Side-chain substitutions in an antibody Fv against ThiS

The target is the sulfur carrier protein ThiS from Pseudomonadota: MSETLHVQLNGETRRLEPGATITALLEAERLAERRVAVEVNGEIVPRGRHAEHALRDGDKIEIVHALGGG
The starting antibody Fv, heavy chain (HC) then light chain (LC): VH: QVQLVQSGAEVKKPGSSVKVSCKASGGNFIKYIFSWVRQAPGQGLEWMGGIQPIFGAANYAQKFQGRVTITADESTSTAYMELSSLRSEDTAVYYCARDGLNIFKRSPDSGVYLGIWGQGTTVTVSS VL: QSALTQPASVSASPGQSITISCTGTSSDVGLLKFVSWYQQHPGKAPKLLIFDVSKRPSGVSHRFSGSKSGNTASLTISGLQAEDEADYYCASQSKKQWLVFGTGTKVTVL

Folding the sequences together gives this model.
Amino acid sequence: MSETLHVQLNGETRRLEPGATITALLEAERLAERRVAVEVNGEIVPRGRHAEHALRDGDKIEIVHALGGG
Amino acid sequence: QVQLVQSGAEVKKPGSSVKVSCKASGGNFIKYIFSWVRQAPGQGLEWMGGIQPIFGAANYAQKFQGRVTITADESTSTAYMELSSLRSEDTAVYYCARDGLNIFKRSPDSGVYLGIWGQGTTVTVSS
Amino acid sequence: QSALTQPASVSASPGQSITISCTGTSSDVGLLKFVSWYQQHPGKAPKLLIFDVSKRPSGVSHRFSGSKSGNTASLTISGLQAEDEADYYCASQSKKQWLVFGTGTKVTVL
């Protein structure tokens, strides 16, 4: 119970299982098939590192997708 | 202290292509949107297109679709605009401009706006 | 033709206020969801005055204000000064493009 992670995702609090990765977060948010960019604590995490990047309690996560326009 | 510095003036013949560069300094290049805007002598501003470098994704004004290519090189913090099949009507000053807002700080209710402008590049197309 | 229409010119005397309109003329841009305004003096690059309808970047005089109602956005310049003589452009997104400029307005200070 004390191992549950509390993070901020786009300014909103989220609870995550211990050991959650960026990939797991994207799957939970139904963004796994979307072209997205991810920033953790102000630093971009490249797509190739999403599966290995373990999130930590208190992380500030920003997820954005490409602008539409066509 | 953010600056956009564009490549120098070009004189081109009809049917050729021009590629203008826009080097950004003092900012986090990859996190911003860049646009290209032109202005023919005595005319108004015309948005040609833009790019999100982090996605390598460009959007083009319909008028220029098929003739304009906009690219970005993160390693040199430089955006490029290439216009092909030049005509005399393409004689203009070409500006690059950066969105005023970091993409990670945008809200769904924020639009693209051009906060920082380069000095402009004059392209003259004549026979 | 531009989907955003502005008056070709507006003039007033120093100290007066003027308002420049920017009207969406197609279904593609008719709601003016995100409006920005630009000032351009002759021979110079444009400068951002207003973004997101009414927000002023730091360093821009509070004499410039923006608003919208329906499919018309407005830029108001209060306390008109000689240096305000310039061309002014609105811009907004369309369904297919991130940005479209209006037709432009020349402001003359009498």

Structures and outcomes alike are computed, not measured: each effect described here comes from how a structure prediction model scores the interface. Antibody residues are numbered sequentially along each chain as shown.

The first variant carries HC I33V + HC F55N, in CDR-H1 and CDR-H2. It underperforms the starting design in silico by a wide margin, so the start remains the best design so far. Before the change, I33 rests against ThiS L67, while F55 covers ThiS R35, V36, A37, H65 and A66. Afterward, the model settles on no trustworthy placement for either new side chain. A likely reason is that asparagine, small and polar, cannot replace the broad hydrophobic surface of phenylalanine, though the two substitutions are not tested apart.

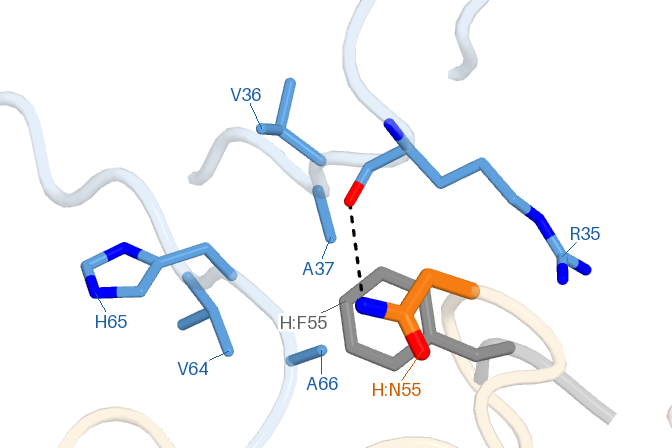
HC F55N beside ThiS R35, V36, A37, V64, H65 and A66, with the old side chain in gray, the new one in orange and target residues in blue. Only one of the repeated predictions is pictured each time, with dashes for its possible hydrogen bonds; the text follows the consensus of the predictions, so the two can differ.

The second variant joins HC I54Y in CDR-H2 to HC R106I in CDR-H3. Predicted affinity decreases greatly, and neither substitution is kept. I54 sits against ThiS A37 and I44, whereas R106 has no lasting contact with the target at this stage. The variant's binding mode cannot be predicted with confidence. Perhaps tyrosine, larger and more polar than isoleucine, suits the small nonpolar patch at A37 and I44 poorly.

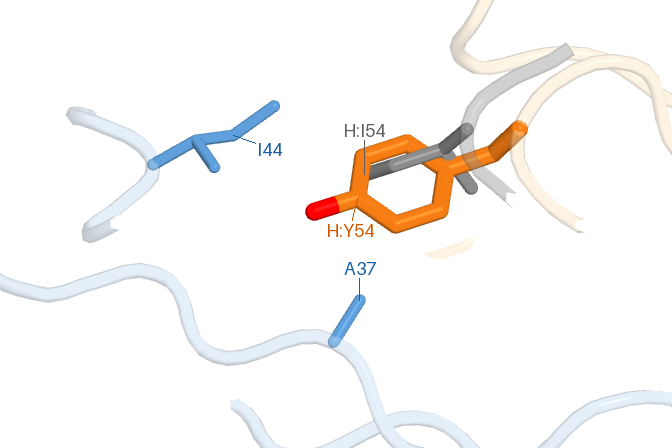
HC I54Y beside ThiS A37 and I44.

Next come HC I103V in CDR-H3 and LC Q97E in CDR-L3. Together they are predicted to impair binding, and the best design so far is unchanged. V103 still lies against ThiS V64, as I103 does. On the light chain, Q97 only grazes ThiS G69, while E97 gains a backbone-to-backbone H-bond with that glycine. These contacts do not explain the decline.

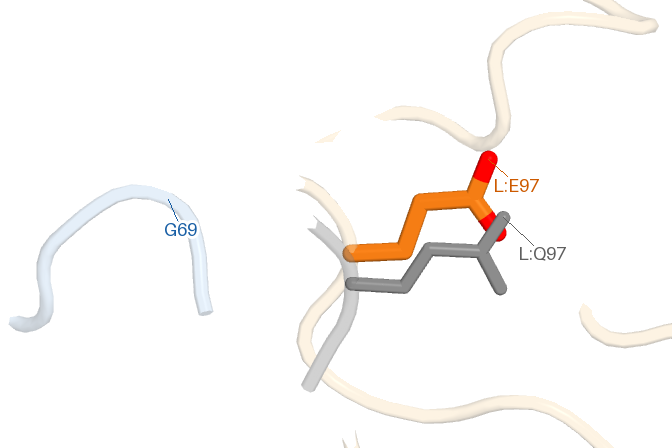
LC Q97E beside ThiS G69.

A triple variant follows: HC K31Y + HC I33L in CDR-H1, with HC F55S in CDR-H2. In silico it falls far short of the best design so far, which stays in place. K31 forms a salt bridge with ThiS E39, H-bonds to the backbone of ThiS G42 and lies along I44. I33 meets L67, and F55 covers the stretch from R35 to A37 plus H65 and A66. No reliable pose emerges for the replacements. The loss may reflect chemistry that is missing at two positions: tyrosine lacks lysine's positive charge, and serine lacks phenylalanine's hydrophobic bulk. The share owed to each substitution is unknown.

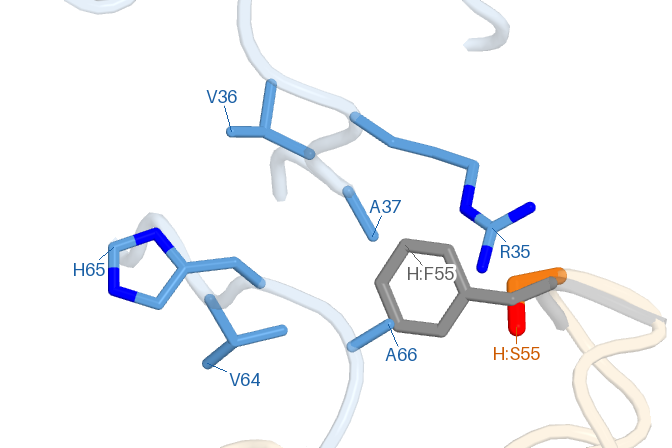
HC F55S, with the variant laid onto the earlier design's pose, beside ThiS R35, V36, A37, V64, H65 and A66.

HC A57L in CDR-H2 is paired with LC G30R in CDR-L1. Predicted affinity holds essentially level, and the pair is not carried forward. A57 makes only slight contact with ThiS R35, whereas L57 lies firmly against it. At LC position 30, neither glycine nor arginine holds a steady contact with ThiS in this setting. The extra leucine surface at R35 therefore brings no visible benefit in this pairing.

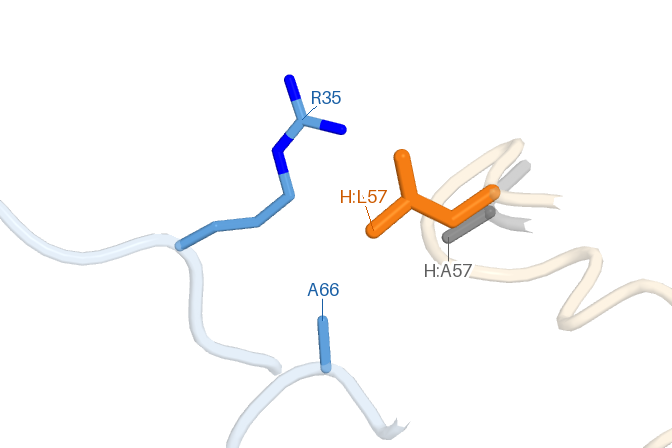
HC A57L beside ThiS R35 and A66.

With HC I33W in CDR-H1 and HC Q52I in CDR-H2, two neighbors of ThiS L67 change at once. The variant is predicted to impair binding, so I33 and Q52 both stay. I33 contacts L67; Q52 lies over A66 and L67, and its side chain also H-bonds to the backbone of L67. The model gives no dependable placement for W33 or I52. One plausible cost is that isoleucine has no polar group with which to keep the glutamine's H-bond.

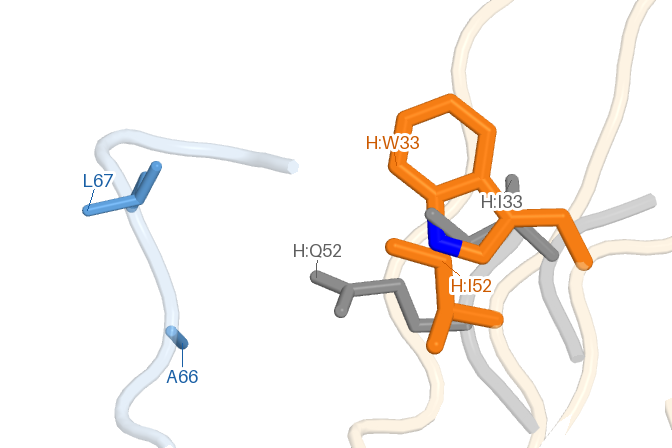
HC Q52I and HC I33W beside ThiS A66 and L67.

The next variant has HC I54W in CDR-H2 and HC I103Y in CDR-H3. It underperforms by a large margin in silico, leaving the best design so far as it was. I54 touches ThiS A37 and I44, and I103 touches V64. Once both become large aromatics, the predicted arrangement is no longer reliable. Their added size may be hard to accommodate, but this pair cannot show which position suffers more.

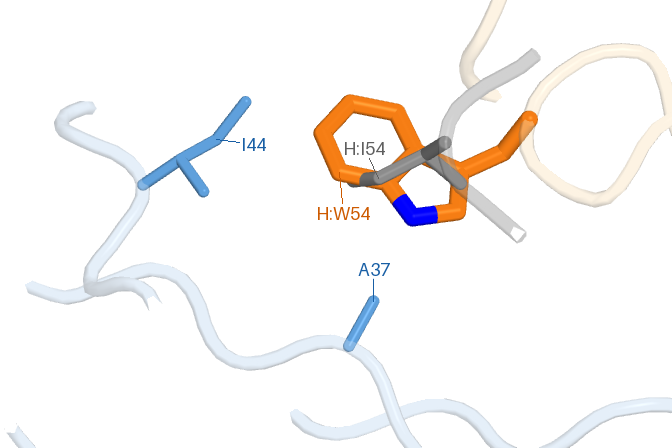
HC I54W beside ThiS A37 and I44.

HC F55M in CDR-H2 and HC F104A in CDR-H3 replace two phenylalanines together. Predicted affinity drops steeply, and both phenylalanines are retained. F55 spans ThiS R35, V36, A37, H65 and A66. F104 reaches A37, V38, E39, I44, E62 and V64. The model cannot place M55 or A104 with confidence. Alanine probably leaves too little side chain to cover what F104 covers; the contribution of methionine, which is hydrophobic but not aromatic, remains unresolved.

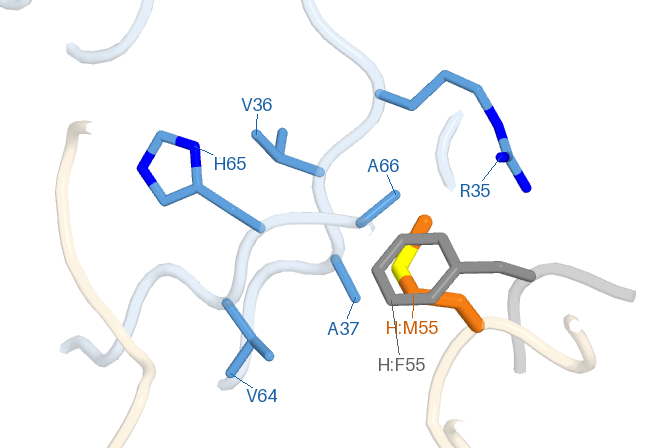
HC F55M beside ThiS R35, V36, A37, V64, H65 and A66.

HC K105P in CDR-H3 now accompanies LC G30R in CDR-L1. This variant outperforms the best design so far in silico and replaces it, so P105 and R30 are both carried forward. K105 has no steady target contact, while P105 forms a backbone-to-backbone H-bond with ThiS H65 and lies against H65 and L67. R30 again makes no lasting contact. Elsewhere, Q52 adds an H-bond to the backbone of H65, and R106 now rests on N10. In exchange, K31 leaves G42 and I44 but lies against E39, and F104 moves off A37. Nonpolar proline may suit L67 better than charged lysine does. G30R also appears in the earlier variant that makes no difference, which hints at a larger role for K105P without proving it.

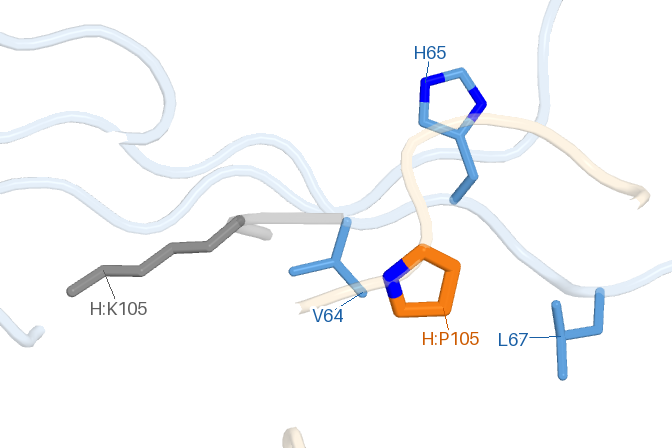
HC K105P, with the old binder laid onto the new pose, beside ThiS V64, H65 and L67.

From this new best design, HC S107Y in CDR-H3 is combined with LC W98F in CDR-L3. The result is predicted to be much worse, and S107 and W98 remain. S107 lightly touches ThiS H65, A66 and L67, but Y107 brushes only N10. W98 both covers L67 and H-bonds to the backbone of G68; F98 keeps just the L67 contact, probably because its side chain has no polar group. The whole pose shifts: F55 loses its backbone H-bond to R35 and P105 loses H65, while K31 gains a salt bridge with E62.

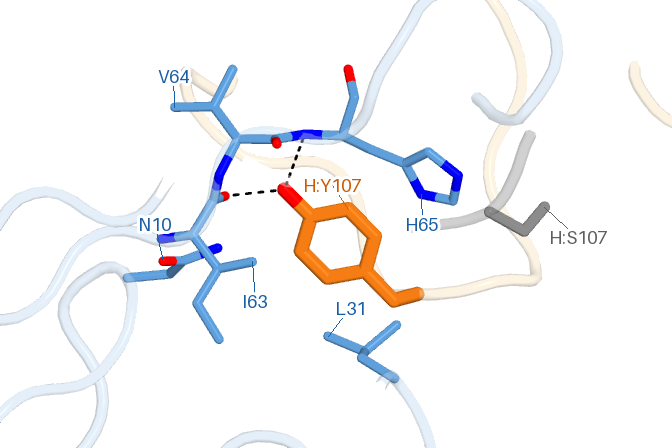
HC S107Y, with the old binder laid onto the new pose, beside ThiS N10, L31, I63, V64 and H65.

HC S107E in CDR-H3 and LC K96T in CDR-L3 come next. Predicted affinity again decreases greatly, so neither is adopted. E107 gives up the light contacts of S107 with ThiS H65, A66 and L67 for a faint one with N10. T96 loses the slight touch that K96 has on G69. More strikingly, P105 loses its backbone H-bond with H65 and its packing on H65 and L67, even though K31 gains a salt bridge with E62. Glutamate's greater size and negative charge may disturb this part of CDR-H3, though K96T could contribute.

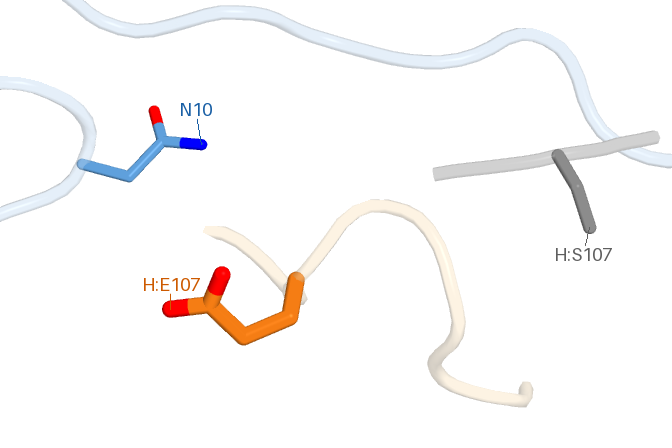
HC S107E, with the old binder laid onto the new pose, beside ThiS N10.

Two neighboring light-chain lysines change in LC K95V + LC K96D, both in CDR-L3. Predicted affinity is practically unchanged, and the lysines stay. K95 only skims ThiS G69 and G70, and V95 skims G69 alone. K96 and D96 are equally marginal at G69. With so little contact to lose, even replacing positive charge with a nonpolar or negative side chain makes no clear difference here.

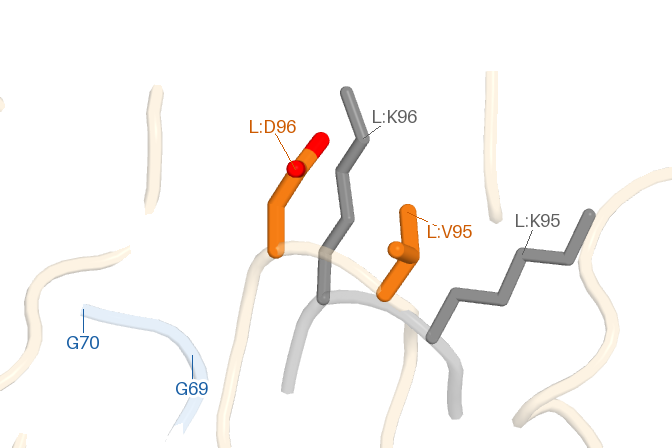
LC K95V and LC K96D beside ThiS G69 and G70.

The following variant contains HC Q52V in CDR-H2, HC S107Y in CDR-H3 and LC W98M in CDR-L3. It is predicted to impair binding severely and is set aside. Q52 H-bonds to the backbone of ThiS H65 and L67 and lies on A66; V52, which has no polar side-chain group, holds no steady contact. Y107 does settle on L67, but M98 loses both L67 and the H-bond to G68. The pose shifts as well. K31 returns to G42 and I44 and F104 to A37, while I33 leaves L67 and P105 loses its backbone H-bond with H65. The triple cannot say which substitution does the most harm.

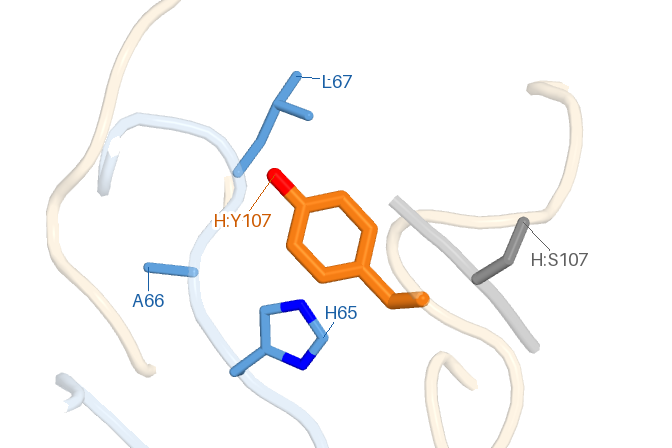
HC S107Y, with the old binder laid onto the new pose, beside ThiS H65, A66 and L67.

HC Q52N in CDR-H2 and HC R106L in CDR-H3 form the next pair. In silico, the variant underperforms the best design so far by a wide margin, so Q52 and R106 are kept. Q52 has the H-bonds and A66 contact just described. R106 lies against ThiS N10 and H-bonds to its backbone through the side chain, while the arginine's own backbone H-bonds to H65. After the change, no convincing pose is found. Asparagine is polar like glutamine but shorter, and leucine cannot H-bond through its side chain; either difference could matter.

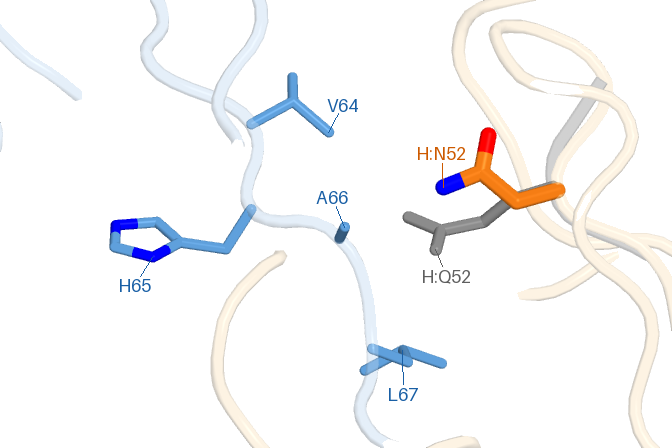
HC Q52N, with the variant laid onto the earlier design's pose, beside ThiS V64, H65, A66 and L67.

In the next variant, HC F104V in CDR-H3 is paired with LC Q93R in CDR-L3. Predicted affinity increases, making this the best design so far, with V104 and R93 carried forward. V104 preserves the contacts F104 has with ThiS E62 and V64. Q93 makes no steady contact, but R93 H-bonds to the backbone of G68 and G69 and lies against G70. K31 also gains a salt bridge with E62. Arginine's long, polar side chain plausibly suits these glycines, which offer backbone but no side chains to bind. The separate effect of F104V is not known.

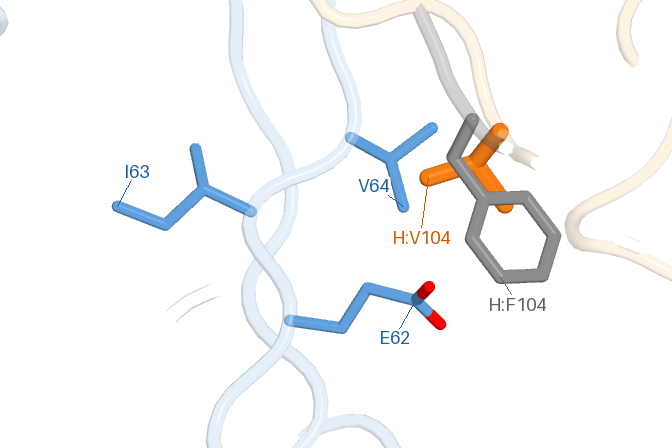
HC F104V beside ThiS E62, I63 and V64.

Three heavy-chain substitutions then arrive together: I33L in CDR-H1, with I54V and A57I in CDR-H2. The combination is predicted to improve binding, and all three enter the new best design. L33 stays against ThiS L67, and V54 stays against A37 and I44. I57 turns the slight touch of A57 on R35 into fuller contact, and N28 gains an H-bond to E39. Each new side chain is nonpolar and modest in size, which appears compatible with its surroundings, but the gain cannot be assigned to any one of them.

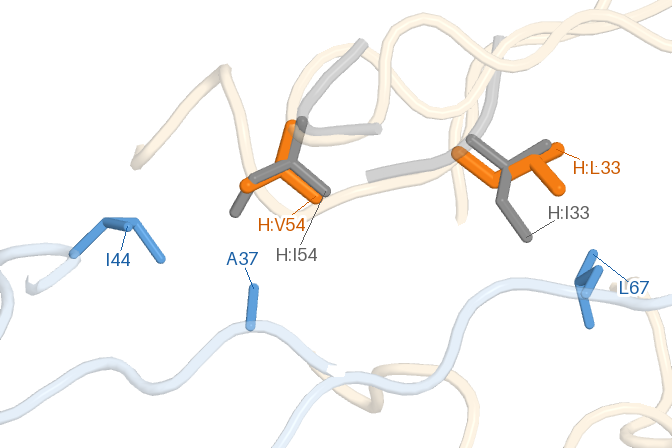
HC I54V and HC I33L beside ThiS A37, I44 and L67.

HC V104F in CDR-H3 restores the starting residue at that position, alongside LC W98F in CDR-L3. The variant is predicted to bind far less well, and V104 and W98 remain. F104 meets ThiS E62 and V64, just as V104 does. F98 still covers L67 but, lacking a polar group, loses the H-bond to the backbone of G68. Other losses include Q52 against A66 and the H-bonds of LC R30 and LC R93 to the backbone of G69. K31 gains contact with V64, and P108 with H65, evidently without compensating.

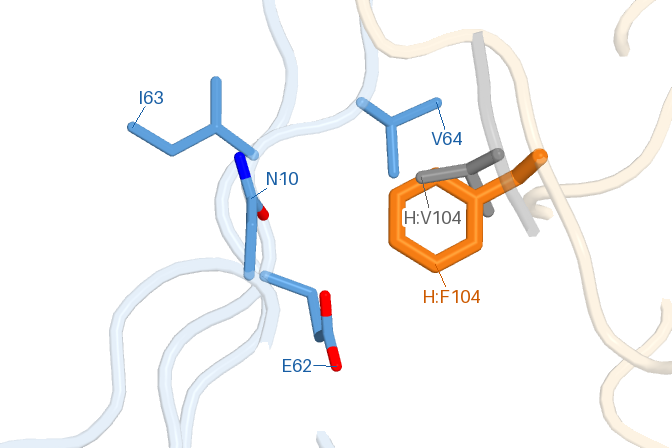
HC V104F beside ThiS N10, E62, I63 and V64.

HC V54F in CDR-H2 is tried with LC R30L in CDR-L1. Predicted affinity decreases, and the best design so far keeps V54 and R30. F54 holds ThiS A37 and I44 and adds V64, so more contact at this position does not bring a better result. R30, which by now H-bonds to the backbone of G69 and G70 and lies on G70, gives way to a leucine with no steady contact. That loss fits leucine's lack of a polar group. L33 also leaves L67, and R93 loses its H-bond to G69.

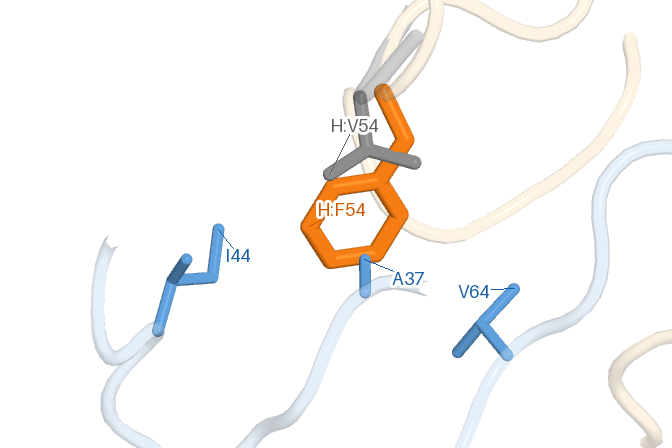
HC V54F beside ThiS A37, I44 and V64.

The overall best is therefore the design with HC I33L, I54V, A57I, F104V and K105P, plus LC G30R and Q93R. It is predicted to bind far better than the start, with a confidently modelled interface.

The best design, heavy chain then light chain: VH: QVQLVQSGAEVKKPGSSVKVSCKASGGNFIKYLFSWVRQAPGQGLEWMGGIQPVFGIANYAQKFQGRVTITADESTSTAYMELSSLRSEDTAVYYCARDGLNIVPRSPDSGVYLGIWGQGTTVTVSS VL: QSALTQPASVSASPGQSITISCTGTSSDVRLLKFVSWYQQHPGKAPKLLIFDVSKRPSGVSHRFSGSKSGNTASLTISGLQAEDEADYYCASRSKKQWLVFGTGTKVTVL

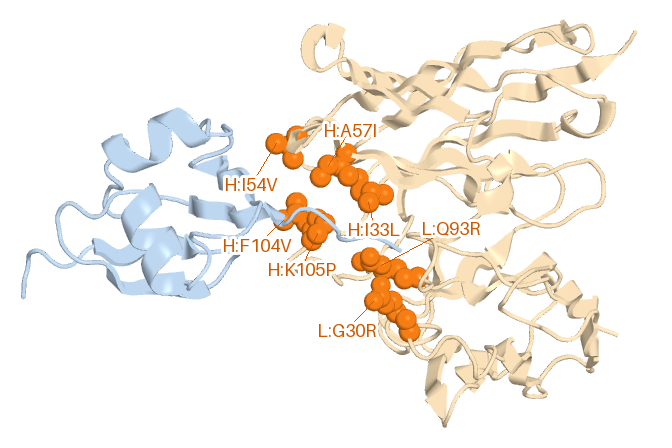
The whole final complex, with ThiS in pale blue, the binder in pale orange and the side chains that differ from the start as orange spheres.

What does ThiS want from a binder? The predictions favor a hydrophobic center flanked by charged and polar contacts. At its heart is HC F55, spread over R35 to A37 and V64 to A66. Asparagine, serine and methionine all accompany large losses there, so a large aromatic is the safest choice, although each was tested with other changes. Beside it, HC 54 favors a compact aliphatic such as valine or isoleucine against A37 and I44; variants with tyrosine, tryptophan or phenylalanine all decline. Leucine at HC 33 suits L67, and isoleucine at HC 57 suits R35. Valine at HC 104 is compatible with E62 and V64, while the losses seen with alanine or a return to phenylalanine are shared with other substitutions.

The polar contacts appear equally important. HC K31 places positive charge near E39 and E62. HC Q52 H-bonds to the backbone of H65 and L67, and variants with isoleucine, valine or asparagine there all decline. Toward the glycine-rich end of ThiS, the predictions favor long side chains that can H-bond to backbone: arginine at LC 30 and LC 93. LC W98 combines such an H-bond with cover over L67, and every variant replacing it with phenylalanine or methionine does much worse, always in company.

In CDR-H3, proline at 105 and arginine at 106 are favored beside H65, L67 and N10, and a small serine at 107 looks safer than tyrosine or glutamate. LC 95 and 96 seem tolerant, at least to the paired change tested. The broad advice is to avoid polar or undersized replacements at HC 55, bulky rings at HC 54, and side chains that cannot H-bond at HC 52 or LC 98.